Reshaping a minibinder against a Nocardia carrier domain-containing protein

The target, a carrier domain-containing protein from Nocardia: MTQSTEIDADIRDAMVDIVAGVLELDAAEISWNGDFREDYDADSLQGIQILAALERRFGIIISPERLPEMVTLASTYALVLEALAEAGGGNGAR

The starting design, an 87-residue minibinder: PWDFPGDMARILEKLMKKYEKSGGEDEEEIEEAIWTIEKIMMLLELLISKTPDPPARLELKKYAKLVKKLFKSLKKKYKKAKKKKKR

Folding the sequences together gives this model.
């Protein structure tokens, strides 16, 4: 029973593609816990670009005040999941 | 950590350079720029509301005006790019 803590591979892979594209790196160059700014020399425009691209890809809204939390793929994944839950958790009317 | 208030001038400079350098007709690049600028507009509104120092707040408001002008320009460019791709 049983898949209570898996990372969603489809979301992860899409995030990797977005981040790699914005940072102009190969997907293989980006580690899950690599720091966008310190390890990959991302600037603040690229951080905003990643946020916007995630919103487009997943159909979600992430407040820009959450940008300080977007430090790594791992922390960004948590934001995407939270935003997806808010959008999808409205599944509704229940 | 991200330094959005201190980086705003550089952000706008880079964005304007991308806008000029694109040659202006890749629909997807323009659309990405528009989405990015919408987030920058929201971020500037947030930073203005959280910045108590009057000179710094005034500078942020100047950036918000520039970003709004760029947004309008890019939307026009986006519409032109869509029409050219549908020839």
């Amino acid at each position: 029973m049983t898949q209570s803590t898996e990372i969603d591979a489809d979301i992860r892979d899409a995030m990797v593609d977005i981040v790699a594209g914005v940072l102009e790196l190969d997907a293989a160059e980006i580690s899950w816990n690599g720091d966008f700014r310190e390890d990959y020399d991302a600037d603040s425009l690229q951080g905003i670009q990643i946020l916007a691209a995630l919103e487009r890809r997943f159909g979600i809204i992430i407040s820009p005040e959450r940008l300080p939390e977007m430090v790594t793929l791992a922390s960004t994944y948590a934001l995407v999941l939270e935003a997806l839950a808010e959008a999808g958790g409205g599944n509704g009317a229940r | 950590p991200w330094d959005f208030p201190g980086d705003m001038a550089r952000i706008l400079e880079k964005l304007m350079k991308k806008y000029e350098k694109s040659g202006g007709e890749d629909e997807e690049e323009i659309e990405e720029a528009i989405w990015t600028i919408e987030k920058i507009m929201m971020l500037l509104e947030l930073l203005i509301s959280k910045t108590p120092d009057p000179p710094a707040r005034l500078e942020l408001k100047k950036y918000a005006k520039l970003v709004k002008k760029l947004f309008k320009s890019l939307k026009k460019k986006y519409k032109k790019a869509k029409k050219k791709k549908k020839r």

The site had a hydrophobic middle, formed by target Leu45, Ile48, Pro64 and Leu67, bordered by the charges of Asp43, Glu55, Arg56 and Glu65. The binder met it with an opening loop carrying Trp2 and with its first two helices. All structures and binding changes here came from computer prediction, and none was measured in the lab.

A script chose the mutations, all of them in the binder. Each mutant was built on the best design so far, called the baseline, and compared with it.

Should p.Asp3Asn, p.Gly24Lys and p.Trp35Tyr be adopted, the prediction ran, the target would be held more tightly. On the binder's second helix, Trp35 had rested against target Glu55 and Arg56, and the smaller tyrosine kept only Arg56. Loop position 3 still grazed target Ser44, while position 24 had no lasting partner. These contacts did not explain the gain, but all three mutations entered the baseline.

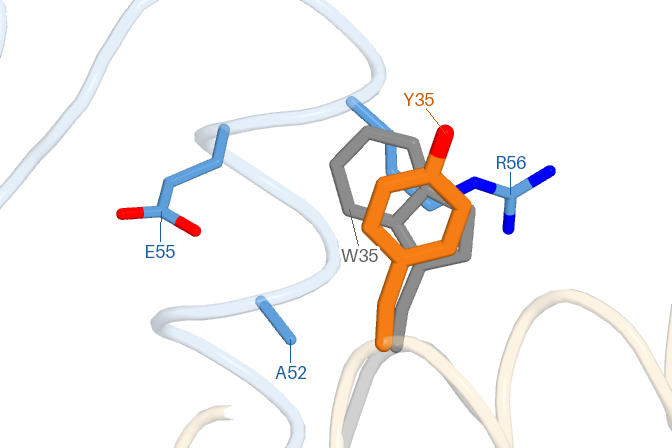
The p.Trp35Tyr mutation, with the old side chain gray, the new one orange, and target Ala52, Glu55 and Arg56 blue. Only one of the repeated predictions is pictured each time, with dashes for its possible hydrogen bonds; the text counts only contacts that most of the models share.

Binding after p.Pro1Leu, p.Lys18Arg and p.Glu28Val was predicted to be weaker, so the baseline stayed. Binder Leu1 kept proline's backbone hydrogen bond to target Arg37, while position 18 lost a glancing contact with target Gln49. Valine at 28 removed a negative charge near target Arg56, which may have cost some attraction.

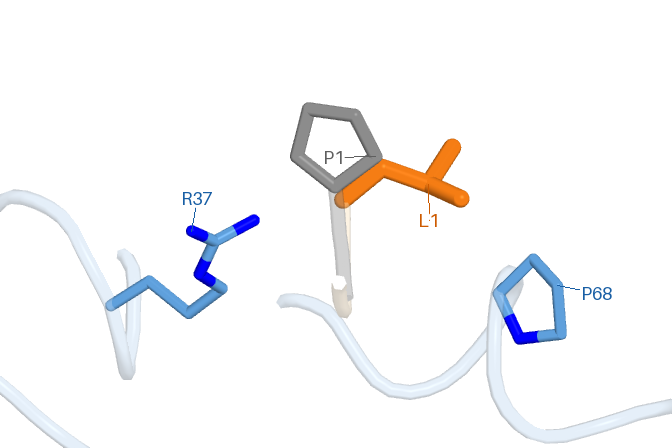
The p.Pro1Leu mutation beside target Arg37 and Pro68.

Owing to p.Pro1Tyr, p.Glu31His and p.Tyr35Trp, the modelled complex weakened, and the mutant was dropped. Binder Tyr1 reached target Asp35, Phe36 and Val71, and Trp35 hydrogen-bonded to target Ala52 and Glu55. However, position 31 traded its salt bridge with target Arg56 for a hydrogen bond. The lost charge pair may have outweighed the added contacts.

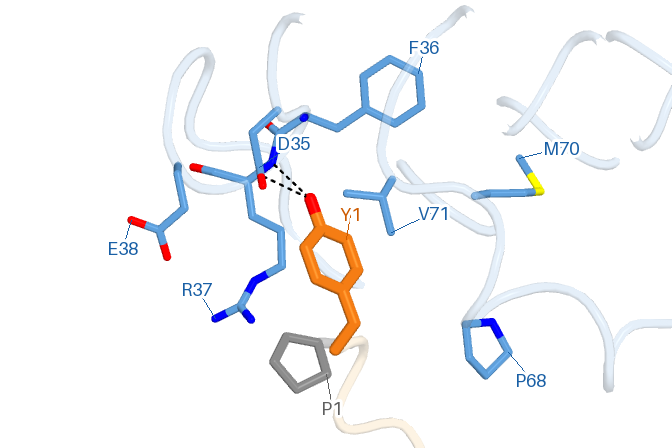
The p.Pro1Tyr mutation among target Asp35, Phe36, Arg37 and Val71.

Were p.Lys14Arg, p.Glu28Arg and p.Glu32Arg adopted, the expected hold on the target would be far weaker. Binder Arg14 preserved the salt bridge to target Asp43 but left target Leu45. The other mutations put positive charges near target Arg56, which lost its bridges to binder positions 31 and 32. Repulsion was a plausible cause, and none of these mutations was kept.

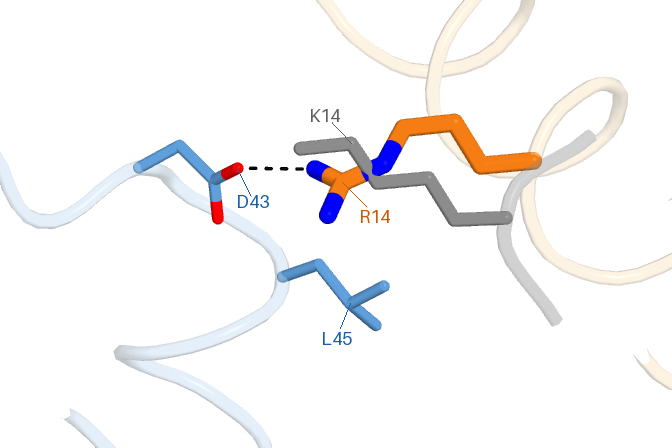
The p.Lys14Arg mutation beside target Asp43 and Leu45.

Binding after p.Glu32Gln, p.Glu38Lys and p.Lys85Ala was computed to be stronger, making this the baseline. Binder Gln32 replaced the salt bridge to target Arg56 with a hydrogen bond and settled against target Ala53, suggesting that a neutral amide suited the spot. Positions 38 and 85 made no regular target contact, though their share in the gain could not be separated.

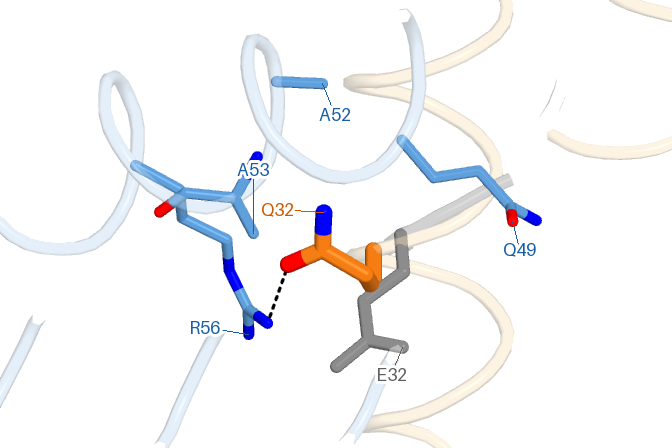
The p.Glu32Gln mutation with target Gln49, Ala52, Ala53 and Arg56.

With p.Pro1Ser, p.Leu15Phe and p.Lys79Glu, the predicted complex stayed about as strong as before, and the baseline stood. Binder Ser1 kept the backbone bond to target Arg37, Phe15 lay against target Leu45 as leucine had, and position 79 on the third helix remained outside the interface.

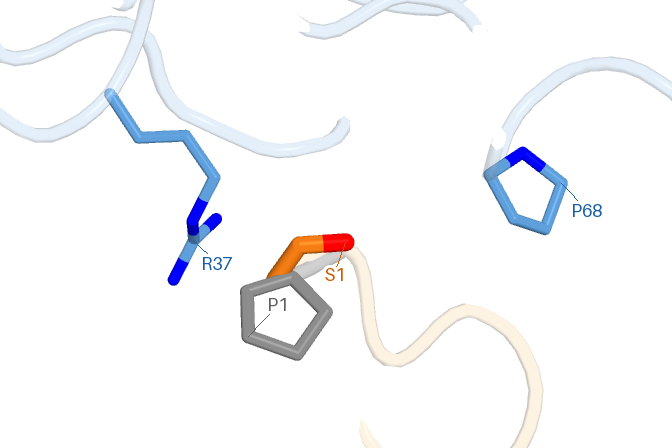
The p.Pro1Ser mutation near target Arg37 and Pro68.

Should p.Pro1Thr, p.Trp2Gln and p.Leu15Trp be adopted, the modelled grip would be far weaker. This discarded mutant could not be placed reliably on the target. Binder Trp2 had nestled among target Phe36, Arg37, Ala42, Asp43, Ser44 and Gly47, hydrogen-bonding to the target backbone at Leu67 and Met70. Glutamine probably could not replace that broad ring, although the other mutations may also have hurt.

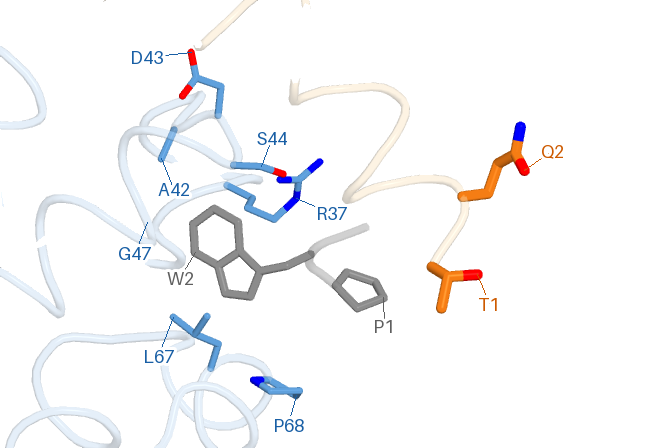
The p.Trp2Gln and p.Pro1Thr mutations, laid onto the earlier design's pose, with target Arg37, Asp43, Ser44 and Leu67.

Predicted binding after p.Phe4Leu, p.Leu15Ile and p.Lys18Val was much weaker, and the baseline remained. Binder Phe4 had covered target Ser44, Ile48 and Leu67, whereas leucine made only a backbone hydrogen bond to Ser44. Binder Ile15 lost target Leu45, and Val18 found no partner. New backbone bonds nearby apparently could not make up for the first helix's thinner hydrophobic face.

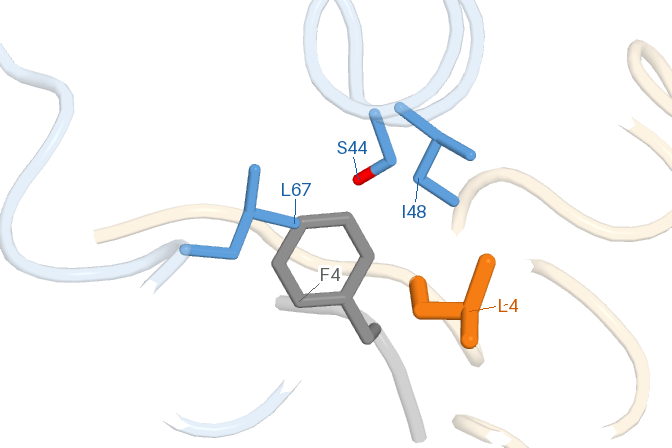
The p.Phe4Leu mutation with target Ser44, Ile48 and Leu67.

Owing to p.Lys18Arg, p.Lys39Arg and p.Leu43Gly, the computed complex weakened sharply, leaving no trustworthy arrangement, and the mutant was set aside. Binder Lys39 had linked target Glu55 and the Ile62 backbone, while binder Leu43 leaned on target Pro64. Glycine removes that packing surface and tends to loosen helices, making it a reasonable but unproven suspect.

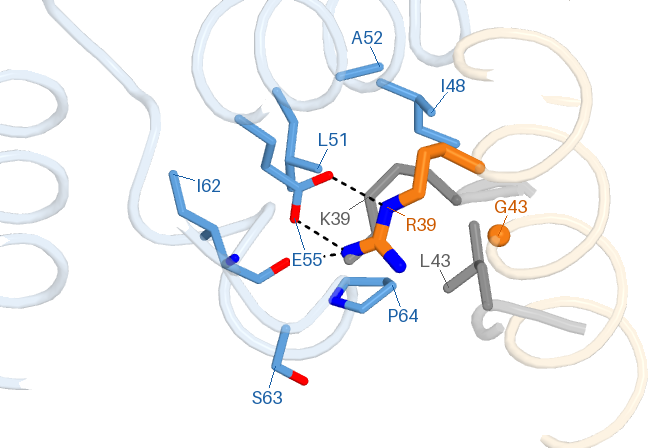
The p.Lys39Arg and p.Leu43Gly mutations with target Ile48, Glu55, Ile62 and Pro64.

Were p.Pro1Lys, p.Leu15Pro and p.Lys50Arg adopted, the target would be held far more weakly, according to the prediction. The binder's placement became uncertain, and the mutations were dropped. Binder Leu15 had touched target Leu45 from within the first helix, where proline, lacking a backbone amide hydrogen, could well have disrupted the fold.

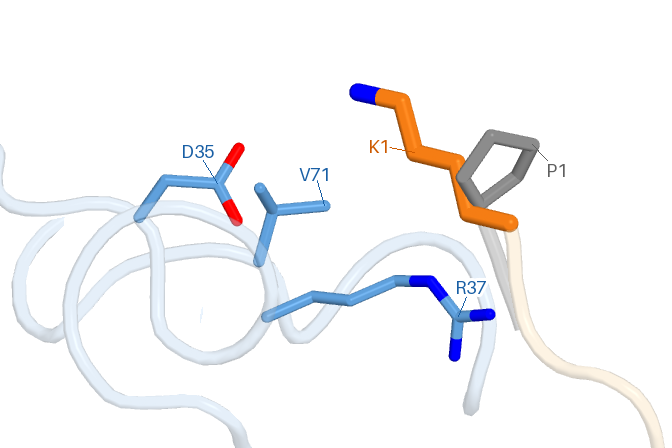
The p.Pro1Lys mutation near target Asp35, Arg37 and Val71.

Binding after p.Tyr35Phe, p.Thr36Trp and p.Leu43Asn was expected to be far weaker, and the baseline held. The original residues had met target Arg56, Gln49 and Pro64, respectively, but the mutant gave no dependable structure to compare. Crowding by tryptophan and a polar asparagine facing a hydrophobic patch were both possible causes.

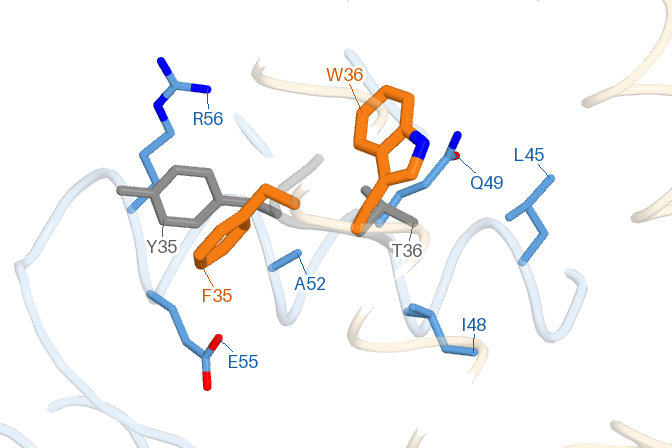
The p.Thr36Trp and p.Tyr35Phe mutations with target Gln49, Ala52, Glu55 and Arg56.

Owing to p.Lys39His alone, the modelled complex weakened greatly, so lysine stayed. Histidine still touched target Leu51, Ala52 and Glu55, but the Glu55 salt bridge became a hydrogen bond, and the links to target Ile62 and Pro64 vanished. This patch seemed to favor a long, positive side chain over a shorter, mostly neutral ring.

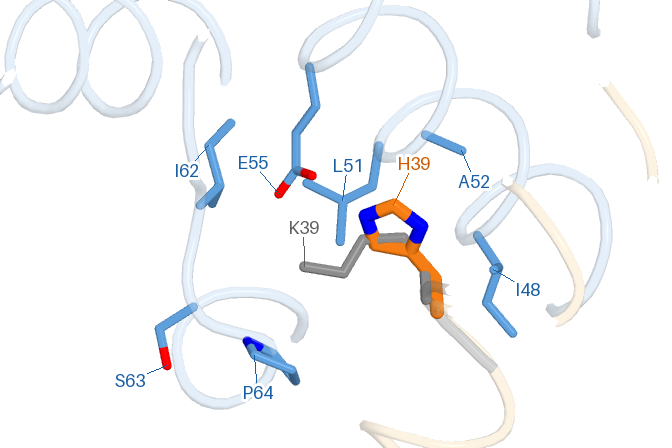
The p.Lys39His mutation among target Leu51, Ala52, Glu55, Ile62 and Pro64.

Should p.Gln32Ile, p.Tyr35Gln and p.Leu43Trp be adopted, the predicted hold would be much weaker. No convincing placement emerged, and the mutant was discarded. Isoleucine could not reproduce binder Gln32's hydrogen bond to target Arg56, position 35 lost the ring that had lain against that arginine, and tryptophan may have been too bulky beside target Pro64.

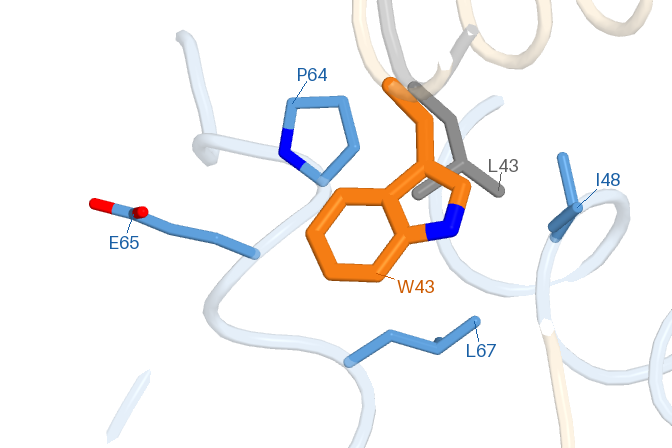
The p.Leu43Trp mutation with target Ile48, Pro64, Glu65 and Leu67.

Computed binding after p.Lys39Met, p.Met42Leu and p.Leu46Arg was weaker, leaving the baseline in place. Binder Met39 retained much of lysine's packing but neither polar link to target Glu55 and Ile62. Binder Leu42 stayed on target Pro64, and binder Arg46 gained a salt bridge to target Glu65, which apparently did not compensate.

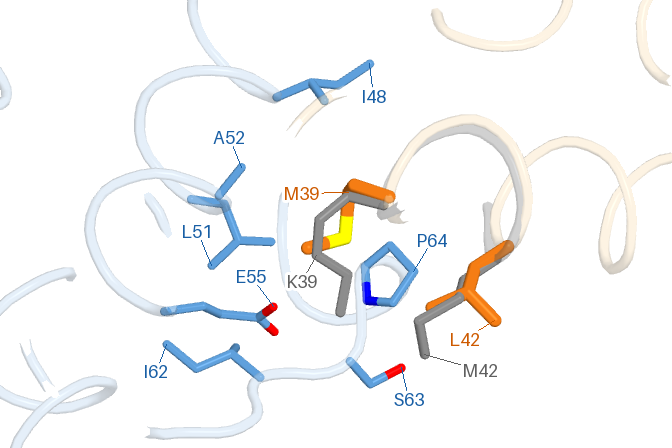
The p.Lys39Met and p.Met42Leu mutations with target Leu51, Glu55, Ile62 and Pro64.

Owing to p.Leu15Phe, the predicted complex strengthened, and this became the baseline. Both side chains touched target Leu45, but the larger, flat ring probably covered it better. The same mutation had brought no clear gain alongside p.Pro1Ser and p.Lys79Glu, showing how a group can mask one member's effect.

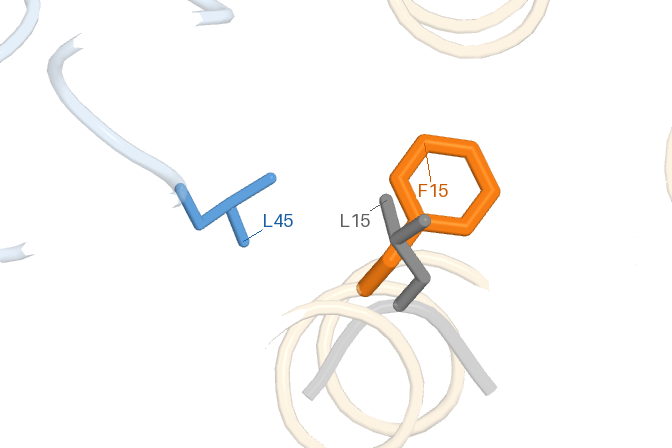
The p.Leu15Phe mutation beside target Leu45.

Were p.Ile11Lys, p.Phe15Val and p.Glu31Asp adopted, the computed grip would be far looser. Binder Lys11 gave up target Ser44 and Ile48 and paired with target Asp43, while binder Lys14 lost its own bridge there. Binder Val15 fell short of target Leu45, and the shorter acid at 31 kept its bridge to target Arg56 without the packing. Lost hydrophobic coverage probably contributed, and the mutant was dropped.

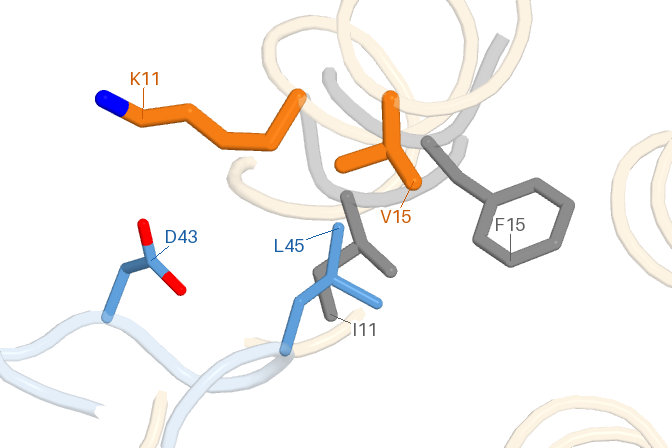
The p.Ile11Lys and p.Phe15Val mutations with target Asp43 and Leu45, the old binder laid onto the new pose.

Binding after p.Lys39Ala, p.Met42Arg and p.Leu46Tyr was predicted to be stronger, and all three joined the baseline. Binder Ala39 only brushed the target. One helical turn along, however, Arg42 took over the salt bridge to target Glu55 and the hydrogen bond to the Ile62 backbone, while keeping methionine's contact with target Pro64. Binder Tyr46 lay on target Glu65, as leucine had. The handover likely explained why losing Lys39 was tolerated here.

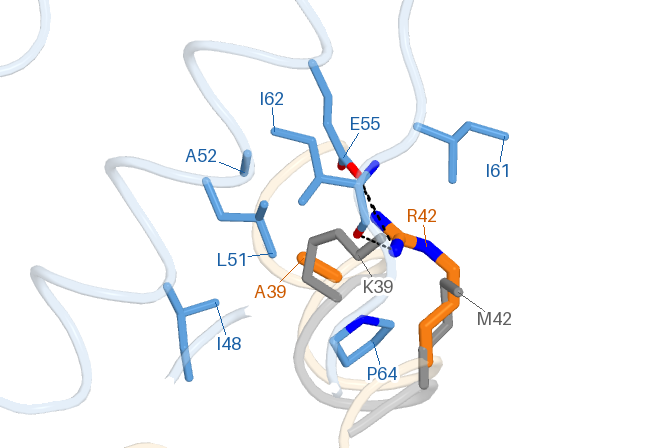
The p.Lys39Ala and p.Met42Arg mutations with target Glu55, Ile62 and Pro64.

With p.Pro1Ser, p.Arg10Thr and p.Ile11Thr, the modelled complex held together about as well as before, so the baseline stayed. Binder Ser1 kept its backbone bond, and position 10 had no lasting partner either way. Binder Thr11 retained target Leu45 but lost Ser44 and Ile48, perhaps offset by binder Trp2 settling against target Leu67.

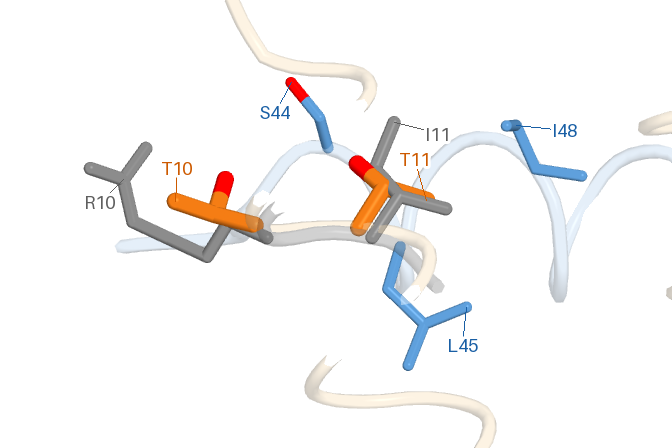
The p.Ile11Thr and p.Arg10Thr mutations with target Ser44, Leu45 and Ile48.

Should p.Pro1Ser be adopted alone, the prediction was that the target would be held about equally tightly. The bond to target Arg37 came from the binder's backbone, which presumably let either residue serve. Proline was retained.

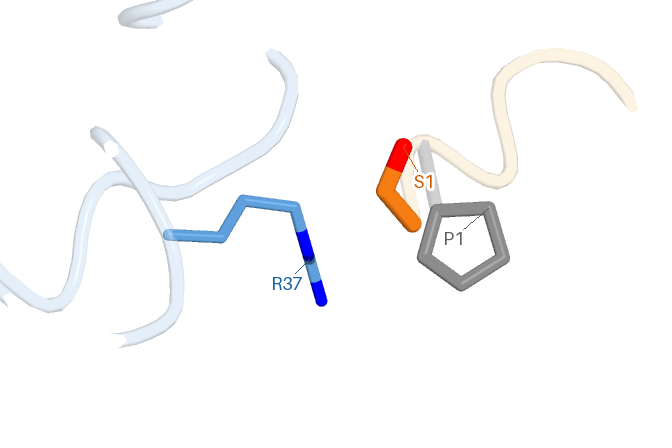
The p.Pro1Ser mutation beside target Arg37.

The best design overall carried p.Asp3Asn, p.Leu15Phe, p.Gly24Lys, p.Glu32Gln, p.Trp35Tyr, p.Glu38Lys, p.Lys39Ala, p.Met42Arg, p.Leu46Tyr and p.Lys85Ala. It fared far better in prediction than the start, with a confidently modelled interface.

Its sequence: PWNFPGDMARILEKFMKKYEKSGKEDEEEIEQAIYTIKAIMRLLEYLISKTPDPPARLELKKYAKLVKKLFKSLKKKYKKAKKKAKR

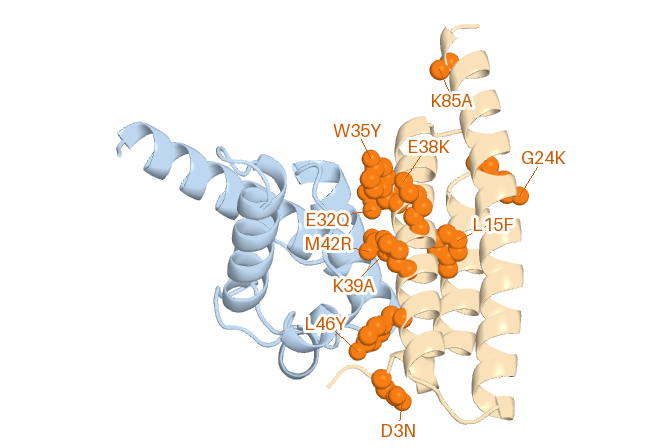
The whole final complex, with the target pale blue, the binder pale orange, and side chains that differ from the start as orange spheres.

For this target, the predictions favored broad hydrophobic coverage: binder Trp2 in its niche, Phe4 and Leu43 over target Ile48 and Leu67, binder Ile40 on target Ile48, and a phenylalanine at 15 against target Leu45. Binder position 11 carried isoleucine but tolerated threonine in one combination, and position 1 accepted proline or serine.

Around the rim, they favored complementary charge. Binder Lys14 paired with target Asp43, while binder Glu28, Glu31, Gln32 and Tyr35 surrounded target Arg56. Target Glu55 and the Ile62 backbone called for a long, positive side chain, supplied by either Lys39 or Arg42 of the binder.

The clearest thing to avoid was leaving that patch without a positive partner. On the less certain evidence of grouped mutations, the predictions also disfavored positive charges facing target Arg56, smaller side chains at binder positions 2, 4 and 15, proline or glycine within the contacting helices, and polar or very bulky replacements for binder Leu43.